Reshaping a minibinder against an HPt domain protein

The binder covers a helical surface on an HPt domain-containing protein from Alphaproteobacteria, where phenylalanines, methionine and valine lie among small polar and charged side chains.

Target sequence: MFDRPYFDNQRTAFGDEKIARFLSMFVHELSQRRAALDVAARCGRRQELADHAHAVASVAGSLGFMTLVTIGRRLEEEVAELPADELNDALGEFRQAITAATGVAVGLADEMADEMADGADAGRHASDT

Starting binder, 63 residues: MSYASRWVELLAEMMEDVVEKHPNDKEVLRNLREMLRRMRGSFDGEEIRELEEEIEEAEAKAQ

Folding the sequences together gives this model.
């Protein structure tokens, strides 16, 4: 679940420009963590998996991505002790939550960019990708 | 670990901006504190704790 009231309060408090920077860093963080999870899983490095889950959950909470918080904290707690097939299932769930949160975050960033451009042309610059 | 440093740097930048522009706005300071609290478990606890203390001091001075 995405905590929209919390997120909207942060937009009001800090302004859309700051929150858009936060979202951009968040999307980038999720992309890097997903790739790092794949490496750590292939190498059997369970402490690294826990560290990635911990980091993702904490930054997700800062923007209101509470489903990702819940799944990330559960993985962090369980990863050291899970049998391999249960670990693979838990990693699958976590990857799906990362993908879902990324989609929401990108959508929010696009909405905010359109709103900030209301007084000007709705131009887009490809270098932002 | 550069991830923790970048997030702490962004939060510190936001806190400086808030203190400069909204020094007496307790709601804005409280929102910053809540954001930091949600990140507390991810980073070096000392760095986050230092930022939390600065926010608490700013909140105490605000009206």
């Amino acid at each position: 679940m995405f905590d929209r009231p919390y997120f909207d309060n942060q937009r009001t408090a800090f302004g859309d420009e700051k929150i858009a920077r936060f979202l951009s860093m968040f999307v980038h963080e999720l992309s890097q963590r997903r790739a790092a999870l794949d490496v750590a899983a292939r190498c059997g490095r369970r402490q690294e998996l826990a560290d990635h889950a911990h980091a993702v959950a904490s930054v997700a909470g800062s923007l209101g991505f509470m489903t990702l918080v819940t799944i990330g904290r559960r993985l962090e707690e369980e990863v050291a002790e899970l049998p391999a097939d249960e670990l693979n299932d838990a990693l699958g769930e976590f990857r799906q939550a990362i993908t879902a949160a990324t989609g929401v975050a990108v959508g929010l960033a696009d909405e905010m960019a359109d709103e900030m451009a209301d007084g000007a042309d709705a131009g887009r610059h490809a270098s932002d990708t | 670990m550069s991830y923790a440093s970048r997030w702490v740097e962004l939060l510190a930048e936001m806190m400086e901006d808030v203190v400069e522009k909204h020094p007496n706005d307790k709601e804005v300071l409280r929102n910053l504190r809540e954001m930091l609290r949600r990140m507390r478990g991810s980073f070096d606890g000392e760095e986050i704790r230092e930022l939390e203390e600065e926010i608490e001091e700013a909140e105490a001075k605000a009206q």

All structures and binding outcomes here are computed predictions, not measurements. Each design mutates the baseline, the best binder so far, and is compared with it. Mutated positions are always the binder's, and the residues they touch are the target's.

Problem 1. Binder V28 touches target A13, while binder S42 touches S58 and has a backbone hydrogen bond with H54. What's the likely effect of V to D at position 28 with S to Q at position 42?

Solution. No real change is predicted. D28 still meets A13, and Q42 trades the hydrogen bond for contact with A55, S58 and V59, perhaps an even exchange.

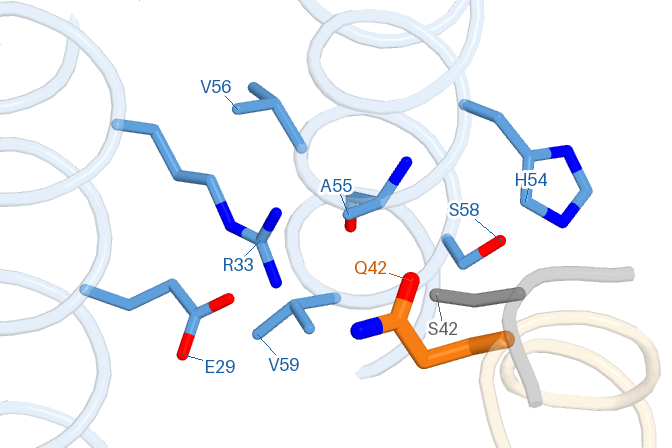
S to Q at position 42, with the old side chain gray, the new one orange, and target residues including H54, A55, S58 and V59 blue. Dashes in these pictures mark polar contacts in a single prediction; the discussion ignores those that don't recur across predictions.

Problem 2. Binder M1, in a terminal loop, has no lasting target contact. With M to Q at position 1, is binding tightened or loosened?

Solution. Seemingly neither, as modelled. Q1 also stays out of the interface, which probably explains why.

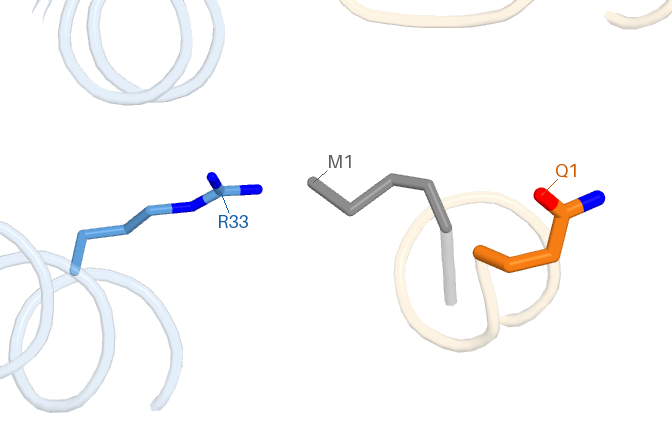
M to Q at position 1, with target R33.

Problem 3. Binder L10, in the first helix, touches F22 and M25; N31, in the second, touches A13 and F14. Is L to V at position 10 with N to H at position 31 a gain, a loss or neutral?

Solution. Neutral, by prediction. V10 keeps only M25, and H31 shifts to Y6, N9 and Q10. Binder E13 loses its salt bridge to R21, but binder M15 reaches F14, possibly compensating.

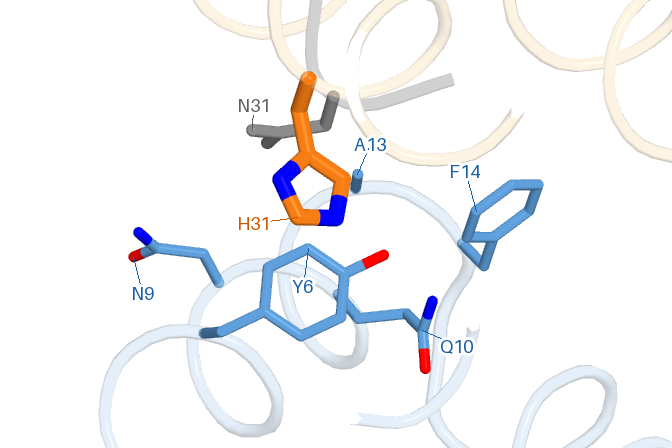
N to H at position 31, with target Y6, N9, Q10, A13 and F14.

Problem 4. Binder Y3 rests against E29, and binder M39 against F22 and S62. What happens with Y to L at position 3 and M to N at position 39?

Solution. Predicted binding gets weaker. The binder cannot be placed reliably, so its contacts are unknown. Polar asparagine may suit the F22 ring poorly, but neither mutation is tested alone.

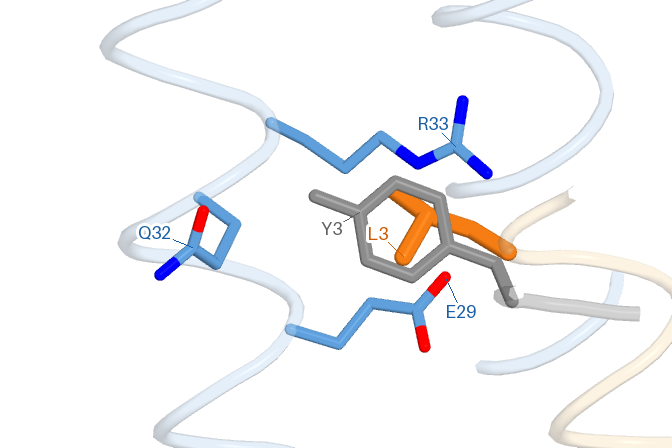
Y to L at position 3, with target E29, Q32 and R33.

Problem 5. Binder Y3 touches E29, and binder M35 lies against Q10, F14, F22 and S62. What's the likely effect of Y to K at position 3 with M to T at position 35?

Solution. Little change is expected. K3 finds no steady partner, and T35 touches A13 and F14. The contacts do not explain why the lost packing is tolerated.

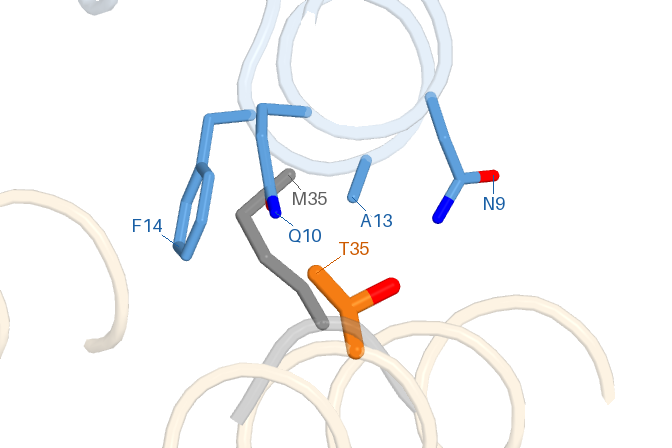
M to T at position 35, with target A13 and F14 and the old binder overlaid on the new pose.

Problem 6. Binder R6 forms a salt bridge with E29. With R to M at position 6, is binding tightened or loosened?

Solution. Neither, the prediction suggests. Methionine cannot form that bridge, so it may be dispensable, although the modelled placement is uncertain.

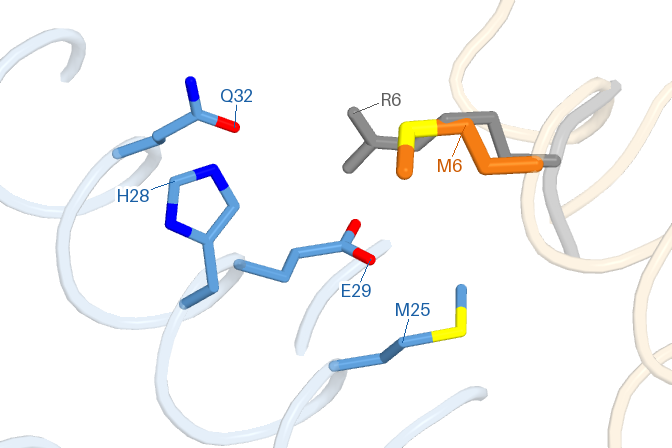
R to M at position 6, with target M25, H28, E29 and Q32.

Problem 7. Binder R38, in the second helix, forms a salt bridge with target D3, touches Y6, G61 and S62, and hydrogen-bonds to the G61 backbone. Is R to L at position 38 a gain, a loss or neutral?

Solution. A large predicted gain, and this becomes the baseline. L38 has a backbone hydrogen bond with S58. Elsewhere, binder Y3 reaches H28, N31 bonds to Q10, and S42 meets A55. Removing a long charged side chain, costly to strip of water, may let the binder settle better.

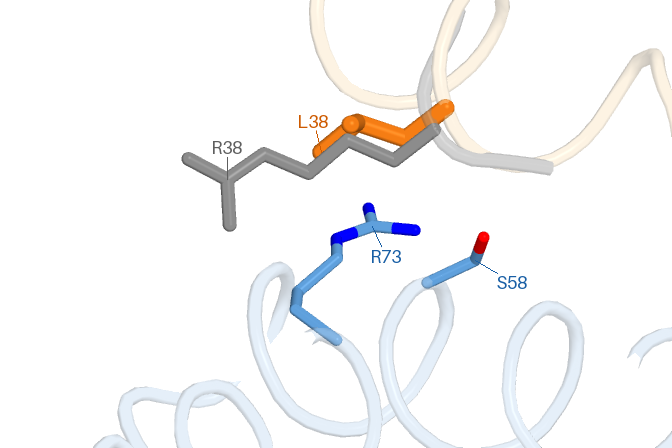
R to L at position 38, with target S58 and R73 and the old binder overlaid on the new pose.

Problem 8. Binder R6 now only grazes M25, and V28 rests on A13. What happens with R to M at position 6 and V to S at position 28?

Solution. Modelled binding gets much weaker. M6 lies against M25, but S28 merely brushes A13 and F14, and binder F43 leaves E29 and V59. Lost packing may be responsible, though neither mutation can be singled out: the starting binder tolerates both M6 and a polar residue at 28.

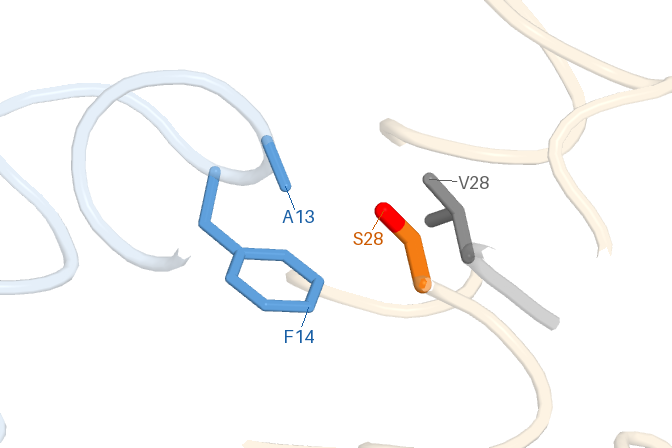
V to S at position 28, with target A13 and F14.

Problem 9. Binder F43, in the loop after the second helix, touches E29, A55 and V59. What's the likely effect of F to L at position 43?

Solution. A loss in predicted binding. L43 holds no steady contact, even as binder M39 gains V59 and S62. Leucine probably lacks the ring's reach and broad face.

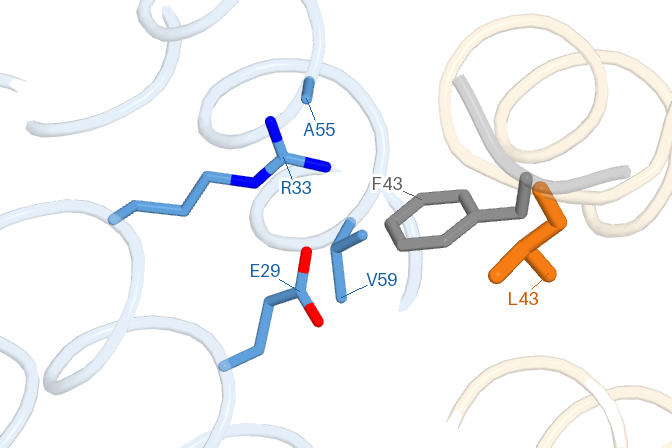
F to L at position 43, with target E29, R33, A55 and V59.

Problem 10. Binder L38 has a backbone hydrogen bond with S58. With L to H at position 38, is binding tightened or loosened?

Solution. Greatly loosened, as computed. H38 keeps the bond and touches G61, but binder Y3 loses H28 and F43 loses E29. Like arginine, histidine may be too polar here.

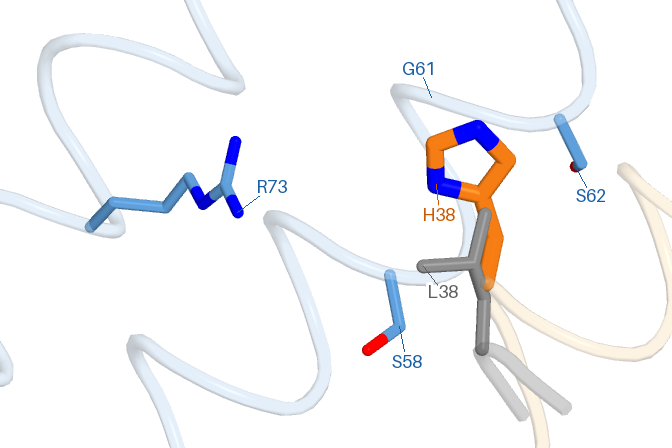
L to H at position 38, with target S58, G61, S62 and R73.

Problem 11. Binder L10 contacts R21, F22 and M25, while binder H22, in a loop, skims A13. Is L to V at position 10 with H to V at position 22 a gain, a loss or neutral?

Solution. A large predicted loss, with no dependable structure to inspect. Valine is shorter than leucine and less suited to helices, but design 3 tolerates V10, so the cause remains open.

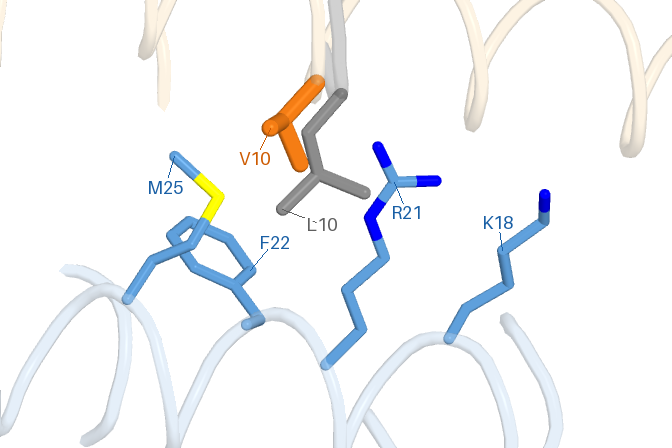
L to V at position 10, with target K18, R21, F22 and M25.

Problem 12. Binder N31 hydrogen-bonds to Q10 and touches F14; M35 contacts F14, F22 and S62. What happens with N to E at position 31 and M to E at position 35?

Solution. Expected binding weakens sharply, and the binder's placement becomes uncertain. Burying negative charges against phenylalanine rings is probably costly.

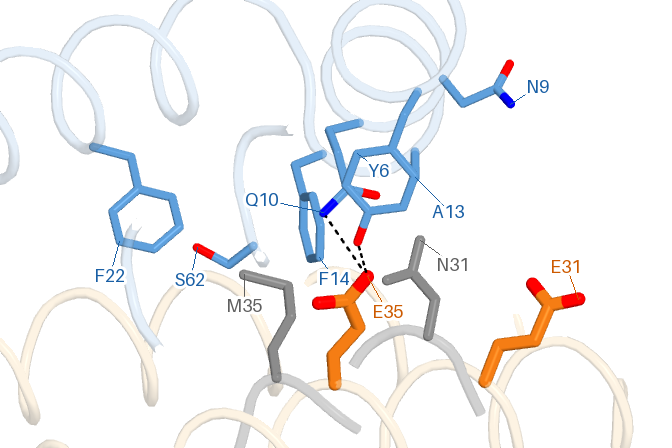
N to E at position 31 and M to E at position 35, with target Q10, F14, F22 and S62.

Problem 13. Binder S42, ending the second helix, sits against A55. What's the likely effect of S to A at position 42?

Solution. A gain is predicted, and A42 joins the baseline. It still meets A55, while binder Y3 gains M25 and M39 gains V59. Alanine favors helices and brings no polar group to this nonpolar contact, a plausible advantage over serine or glutamine.

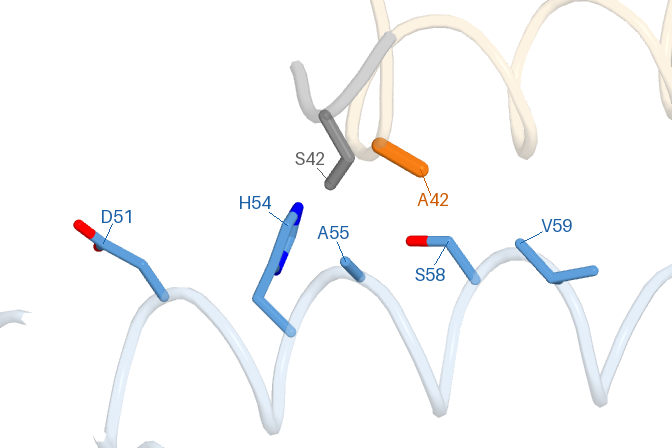
S to A at position 42, with target H54, A55, S58 and V59.

Problem 14. Binder N31 still meets Q10 and F14, and M35 meets F14, F22 and S62. With N to M at position 31 and M to I at position 35, is binding tightened or loosened?

Solution. Tightened, by prediction, and both mutations carry forward. M31 gives up the hydrogen bond but spreads across N9, Q10, A13 and F14, while I35 keeps its predecessor's partners. Broader nonpolar cover around target F14 may explain the pair's benefit.

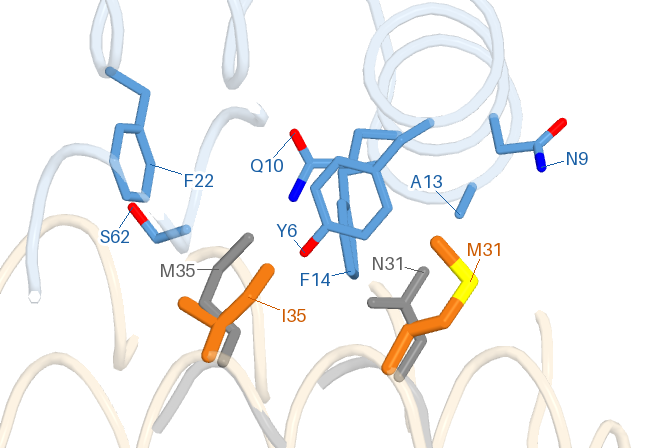
N to M at position 31 and M to I at position 35, with target N9, Q10, A13, F14 and F22.

Problem 15. Binder L38 now touches G61 and S62, and M39 touches V59. Is L to H at position 38 with M to Y at position 39 a gain, a loss or neutral?

Solution. A large computed loss, without a trustworthy arrangement of the complex. Histidine alone is harmful in design 10 and may suffice here; the part played by bulky tyrosine is unknown.

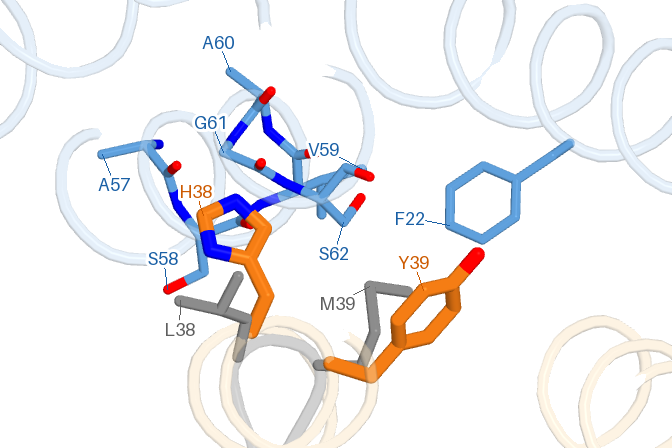
L to H at position 38 and M to Y at position 39, overlaid on the earlier pose, with target F22, V59, G61 and S62.

Problem 16. Binder Y3 now only brushes M25 and E29, and G41 has a backbone hydrogen bond with H54. What happens with Y to L at position 3 and G to S at position 41?

Solution. Predicted binding improves, and both enter the baseline. L3 nestles against M25, H28, E29 and Q32, while S41 lightly touches H54 and S58. Leucine may fit more closely, and replacing glycine may steady the helix. This also hints that N39 is the trouble in design 4, although the baselines differ.

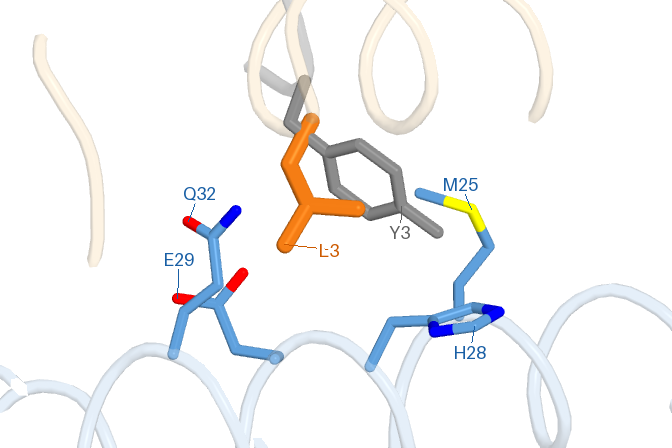
Y to L at position 3, with target M25, H28, E29 and Q32.

Problem 17. Binder V28 touches A13, and M31 spans N9, Q10, A13 and F14. What's the likely effect of V to F at position 28 with M to N at position 31?

Solution. A large loss is predicted. F28 reaches only A13, and N31 regains its bond to Q10 but leaves N9 and A13. Reduced cover, the added bulk or both may be responsible.

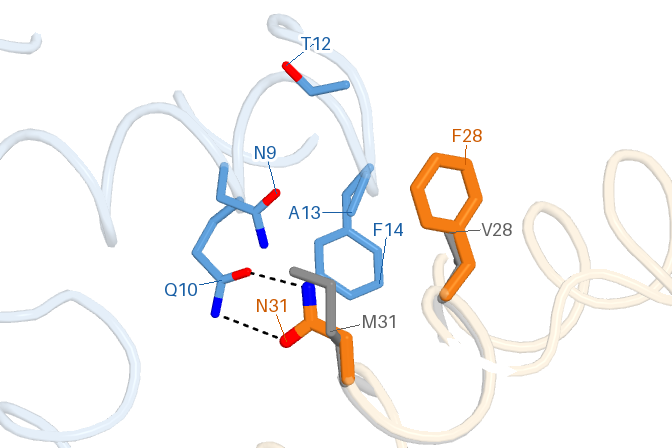
V to F at position 28 and M to N at position 31, with target N9, Q10, A13 and F14.

The best binder overall is design 16, carrying L3, M31, I35, L38, S41 and A42. It is predicted to bind far better than the start, with a confidently modelled interface.

Final sequence: MSLASRWVELLAEMMEDVVEKHPNDKEVLRMLREILRLMRSAFDGEEIRELEEEIEEAEAKAQ

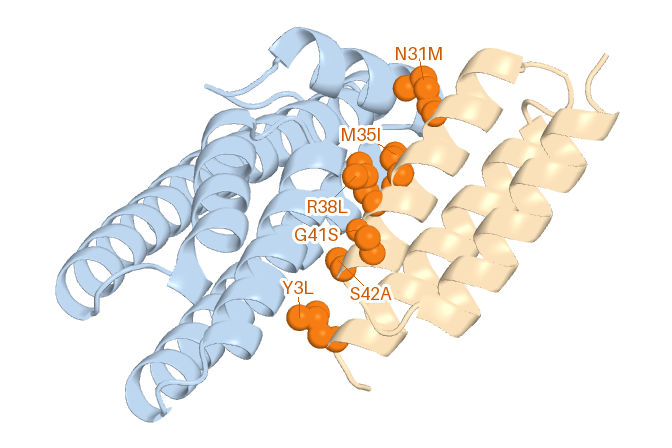
The final complex, with the target pale blue, the binder pale orange and side chains changed from the start as orange spheres.

The predictions favor a largely nonpolar face across two binder helices. Binder M14, V18, M31, L32 and I35 surround target F14, while W7, L10, M14, I35 and M39 cover target F22. Binder W7 also touches M25, F26 and V59 and hydrogen-bonds to E29, and binder E13 and D17 form salt bridges with R21 and K18, though these three binder positions are untested.

Single mutations support leucine at 38, alanine at 42 and a phenylalanine ring at 43. Paired mutations favor hydrophobic side chains at 31 and 35, and leucine at 3 with serine at 41. The predictions argue against arginine or histidine at 38, leucine at 43, and glutamates at 31 and 35 together. More tentatively, they favor keeping binder L10, V28 and M39.